Mutational analysis of a minibinder against corrinoid adenosyltransferase

Target, bacterial corrinoid adenosyltransferase: MSITTKVGDRQTTRLFSGEEISKDDLRLETYGTLDELVSQLGVARSLLSKSKRADEIRELQVDLFRIGGELACIDPKKHSWIEPTTEKHVAWIEARMKNIESQLKLPKSFLVPGAHPVSAHLDVARTIARRFERCAIALSKSGGYDNTQGLIYFNRLSDYCFLLARAVEMELGIIFDAKNMSDK

Starting binder: RDEREELIERLAKEALEIIKAKKLTFEEIFDAVRKFMRDQGLDRDENFALFALVYQLVKFKYRKYKKKQ

All structures and effects described here are computed predictions, and none has been measured.

(1) With Asp31→Gln/Phe48→Tyr, predicted binding drops sharply against the starting binder, which is the reference until a mutant improves on it. Gln31 gives up the salt bridge to target Arg58. Tyr48 adds a hydrogen bond to the backbone of target Leu64 but loses target Leu34, and the salt bridge from binder Arg63 to target Glu83 also opens. A new pairing of binder Glu27 with target Arg58 apparently does not compensate.

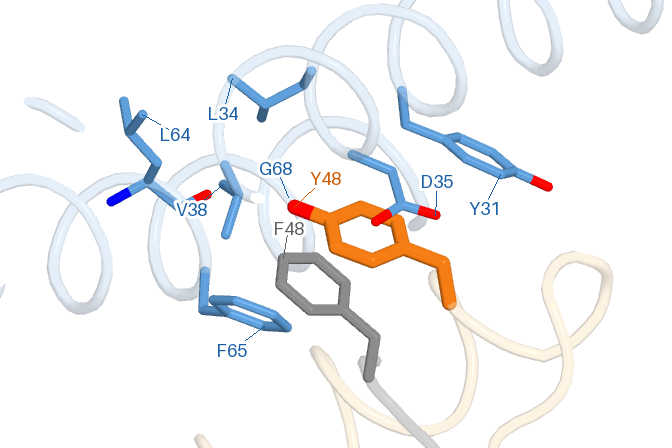
Phe48→Tyr, with the old side chain gray, the new one orange and target residues, including Tyr31, Leu34, Leu64 and Phe65, blue. In every panel, a dashed line is a polar contact in that particular model; only those that persist from model to model count as bonds in the text.

(2) Phe30→Val/Tyr55→Trp/Phe60→Ile renders the binder much less adherent to the target in the model. Positions 30 and 55 still lie against target Val62 and Phe65, and position 60 against target Trp81. Because the partners are unchanged, the contacts do not explain the loss, although two smaller, β-branched side chains and a bulkier ring may fit them less closely.

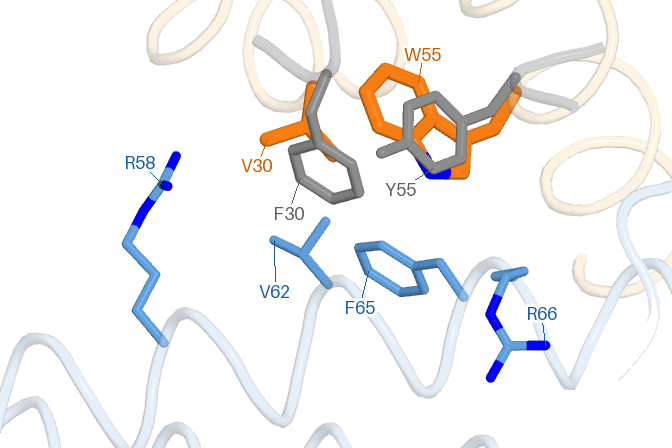
Phe30→Val/Tyr55→Trp with target Arg58, Val62, Phe65 and Arg66.

(3) For Phe30→Leu/Asn47→Asp/Gln56→Ser, predicted affinity is roughly maintained, and the reference stays. Leu30 covers target Val62 and Phe65 as phenylalanine does, while loop position 47 makes no lasting contact in either form. The short Ser56 still meets target Trp81 but forfeits the hydrogen bonds to the backbone of target Arg66 and Glu83, which suggests that these bonds are dispensable.

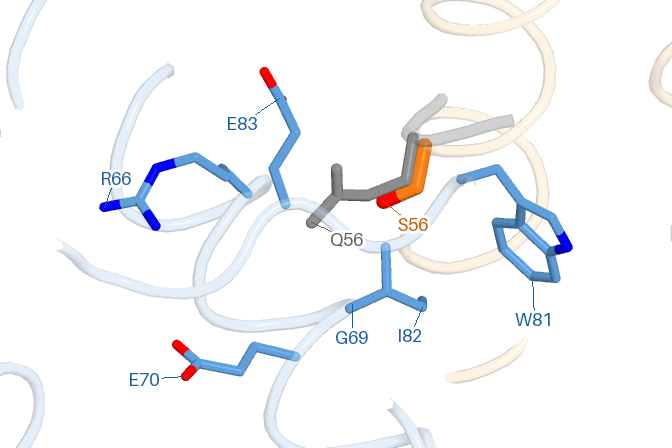
Gln56→Ser with target residues including Arg66, Trp81 and Glu83.

(4) Phe30→Ala/Asp45→Trp/Phe48→Tyr is predicted to weaken binding. Ala30 still reaches target Val62 and Phe65, but offers them only a methyl group. Tyr48 loses the packing of Phe48 against target Leu34 and Phe65, and Trp45 in the loop finds no steady partner. Thinner hydrophobic cover around target Phe65 is a plausible cause.

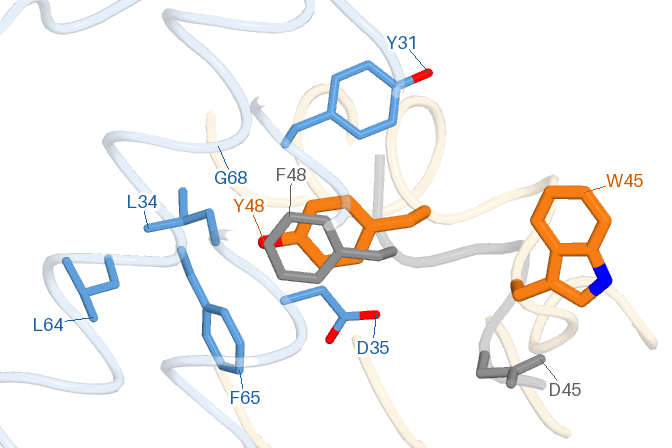
Asp45→Trp/Phe48→Tyr with target residues including Tyr31, Leu34, Asp35 and Phe65.

(5) With Leu53→Gln/Tyr55→Leu/Lys59→His, all in helix 3, modelled binding falls steeply. The polar Gln53 keeps target Ala72 and Trp81 but loses Gly69. Leu55 only grazes target Phe65, whereas tyrosine rests on both that residue and Val62, and His59 lacks the salt bridge to target Glu83. Hydrophobic and charged contacts are lost together, so their shares cannot be separated.

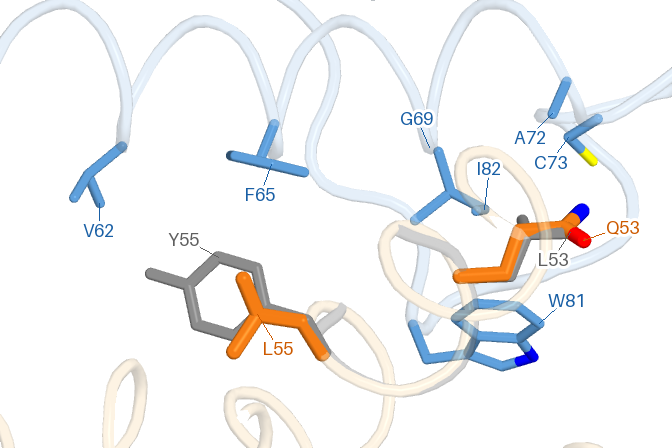
Leu53→Gln/Tyr55→Leu with target residues including Val62, Phe65, Gly69, Ala72 and Trp81.

(6) Phe30→Ile/Ala52→Asn/Lys59→Tyr makes the binder's predicted hold on the target far weaker. Where Ala52 sits against target Gly68, the larger Asn52 adds hydrogen bonds to target Tyr31 and the backbone of Phe65 and Gly69. However, the pose shifts and binder Phe48 leaves target Leu34 and Gly68. Ile30 also loses target Val62, and Tyr59 the salt bridge to target Glu83. The added hydrogen bonds seem not to repay these losses.

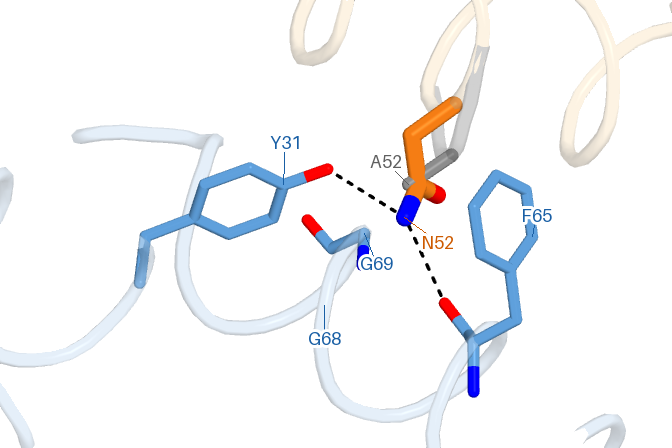
Ala52→Asn with target Tyr31, Phe65, Gly68 and Gly69.

(7) For Asp45→Leu/Arg63→Phe, computed affinity worsens. Arg63, in helix 3, forms a salt bridge with target Glu83 that the uncharged phenylalanine cannot make. Leu45 gains only a glancing contact with target Asp35, and binder Glu27 comes near the similarly charged target Glu59. Less favorable electrostatics probably contribute.

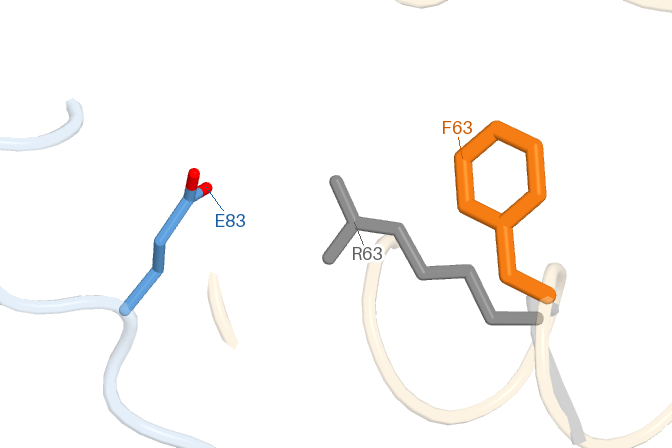
Arg63→Phe with target Glu83.

(8) Phe48→Trp/Leu53→Arg greatly weakens predicted binding. In the reference, Phe48 nestles among target Tyr31, Leu34, Asp35, Phe65 and Gly68, and Leu53 among target Gly69, Ala72 and Trp81. The mutant cannot be placed reliably on the target, so its contacts are unknown. Extra bulk at one site and a charge at the other may be incompatible with such close packing.

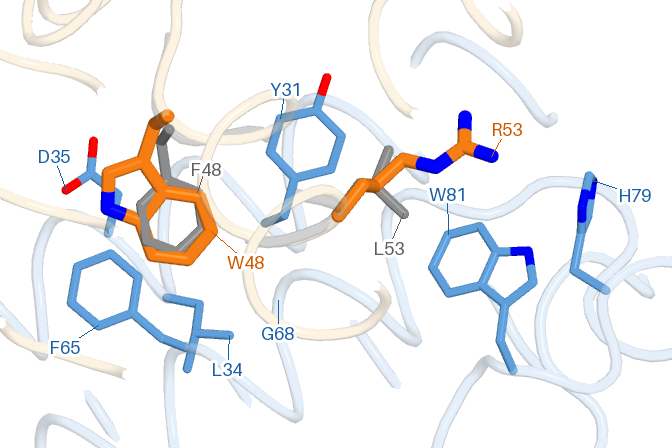
Phe48→Trp/Leu53→Arg with target residues including Tyr31, Phe65, Gly68 and Trp81.

(9) With Phe36→His/Lys59→Arg, predicted binding rises, and this mutant replaces the starting binder as the reference. Arg59 keeps the salt bridge to target Glu83, although it lies near the positive target Arg66. Its broad guanidinium group may engage the carboxylate better than lysine does. Position 36, in helix 2, has no stable target contact before or after, but an indirect contribution cannot be excluded.

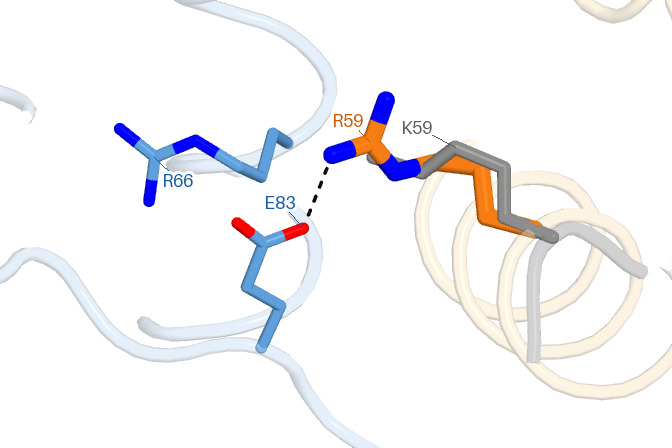
Lys59→Arg with target Arg66 and Glu83.

(10) Asp2→Asn/Leu57→Phe/Phe60→Pro leaves the binder less adherent than the new reference, according to the model. Positions 57 and 60 both remain against target Trp81, and position 2 stays out of the interface, so the contacts alone give no explanation. Proline lacks a backbone amide hydrogen and may destabilize helix 3.

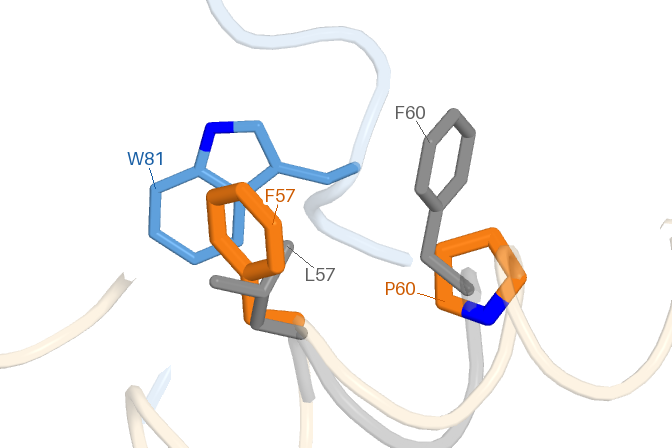
Leu57→Phe/Phe60→Pro with target Trp81.

(11) For Ala52→Leu/Leu57→Phe, predicted affinity declines. Leu52 touches target Phe65 as well as Gly68, and Phe57 retains target Trp81. Yet binder Phe48 loses target Leu34 and Gly68, and binder Gln56 no longer packs against target Arg66. Phe48 suffers the same losses in mutant 6, suggesting that a larger residue at 52 props the helix away from the target. Phe57 may also contribute.

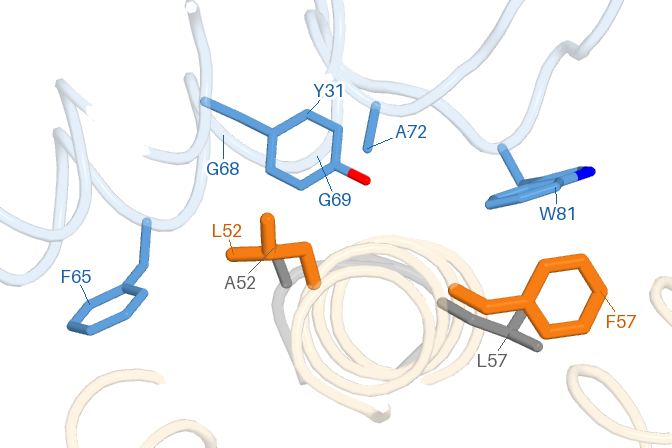
Ala52→Leu/Leu57→Phe with target residues including Phe65, Gly68 and Trp81.

(12) Glu5→Gln/Ala49→Leu is expected to weaken binding. Position 5, in helix 1, only brushes target His79 in either form and loses a marginal contact with target Lys78. Leu49 lies against target Tyr31 as alanine does, but binder Phe48 loses its own contact with that ring. The longer side chain may be crowding out its neighbor.

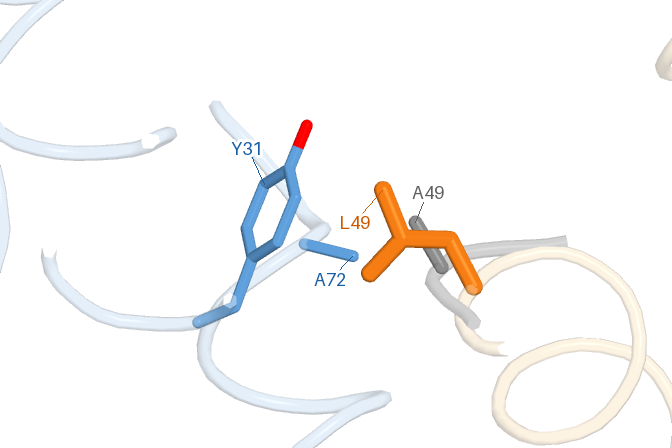
Ala49→Leu with target Tyr31 and Ala72.

(13) With Phe30→Leu/Leu57→Met/Phe60→Tyr, modelled binding increases, and the mutant becomes the reference. Leu30 preserves the contacts with target Val62 and Phe65, the flexible Met57 stays on target Trp81, and Tyr60 spans both Trp81 and the adjacent target Ser80. Binder Tyr55 gains target Arg66, while binder Phe48 loses target Leu34. Since Leu30 also occurs in the neutral mutant 3, a better fit around target Trp81 is a plausible explanation, although no mutation is tested alone.

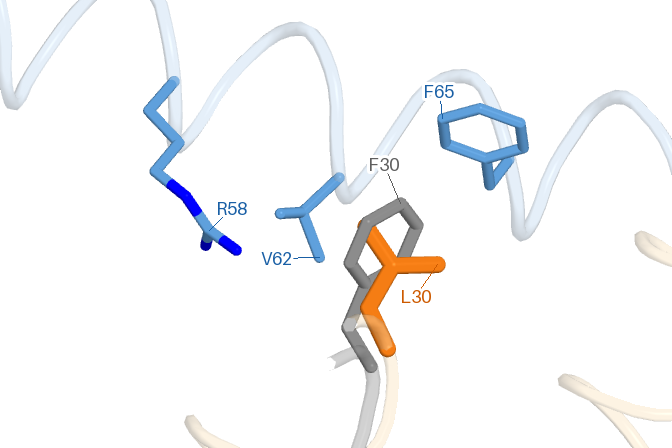
Phe30→Leu with target Arg58, Val62 and Phe65.

(14) Arg1→Met/Asp2→Thr renders the binder about as adherent as before in the model, and is not carried forward. Neither N-terminal position has a persistent target contact before or after mutation, consistent with these charges mattering little to the interface.

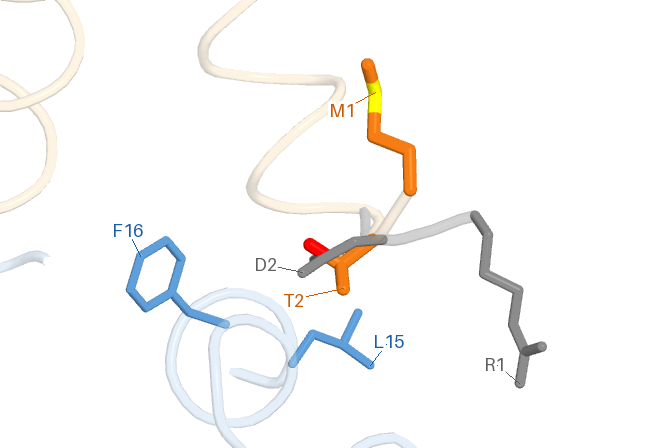
Arg1→Met/Asp2→Thr, with the old binder laid onto the new pose and target Leu15 and Phe16 drawn.

(15) For Arg34→Asp/Asp43→Ser/Gln56→Ser, predicted affinity is essentially unchanged, and the reference is retained. Positions 34 and 43 have no steady target partners in either form. Ser56 again keeps target Trp81 while giving up the hydrogen bonds to the backbone of target Arg66 and Glu83. Binder Tyr55 loses target Arg66, and binder Arg44 gains target Phe65, which may offset some of the loss.

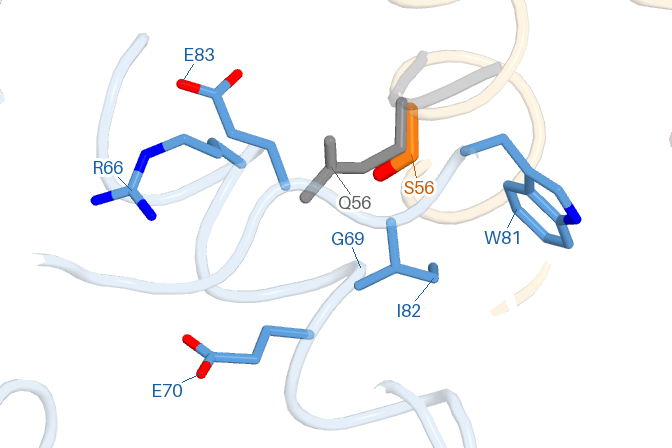
Gln56→Ser with target residues including Arg66, Trp81, Ile82 and Glu83.

The best design overall is mutant 13, which carries Phe30→Leu/Phe36→His/Leu57→Met/Lys59→Arg/Phe60→Tyr relative to the start. It is predicted to bind better than the starting binder, and its interface is modelled with confidence.

Final binder: RDEREELIERLAKEALEIIKAKKLTFEEILDAVRKHMRDQGLDRDENFALFALVYQMVRYKYRKYKKKQ

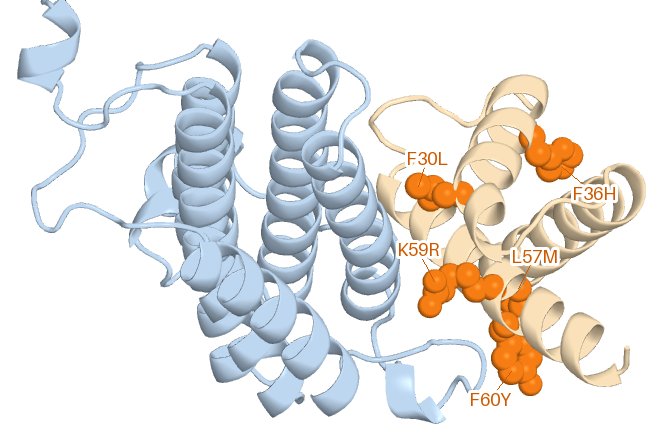
The final complex, with the target pale blue, the binder pale orange and side chains that differ from the start as orange spheres.

The predictions favor a binder whose helix 3 lies close against the target helix bearing Phe65, Gly68 and Gly69. On the binder, this means phenylalanine at 48, small alanines at 49 and 52, nonpolar leucine at 53, and Phe51 and Tyr55 over target Phe65. Helix 2 completes the patch with leucine or phenylalanine at 30. Target Trp81 is best served by binder Met57 and Tyr60, alongside Ile8 and Leu53. Around this packing, the favored designs pair binder Asp31 with target Arg58, and binder Arg59 and Arg63 with target Glu83. Binder position 56 accepts glutamine or serine, and the N-terminus appears tolerant.

The predictions disfavor binders with larger residues at 48, 49 or 52, polar or charged residues at 53, alanine or β-branched residues at 30, leucine or tryptophan at 55, phenylalanine at 57, proline or isoleucine at 60, or missing salt bridges. Each of these is seen only alongside other mutations, so the individual preferences are inferences. Overall, close nonpolar packing and complementary charges appear to count for more in predicted binding than additional hydrogen bonds.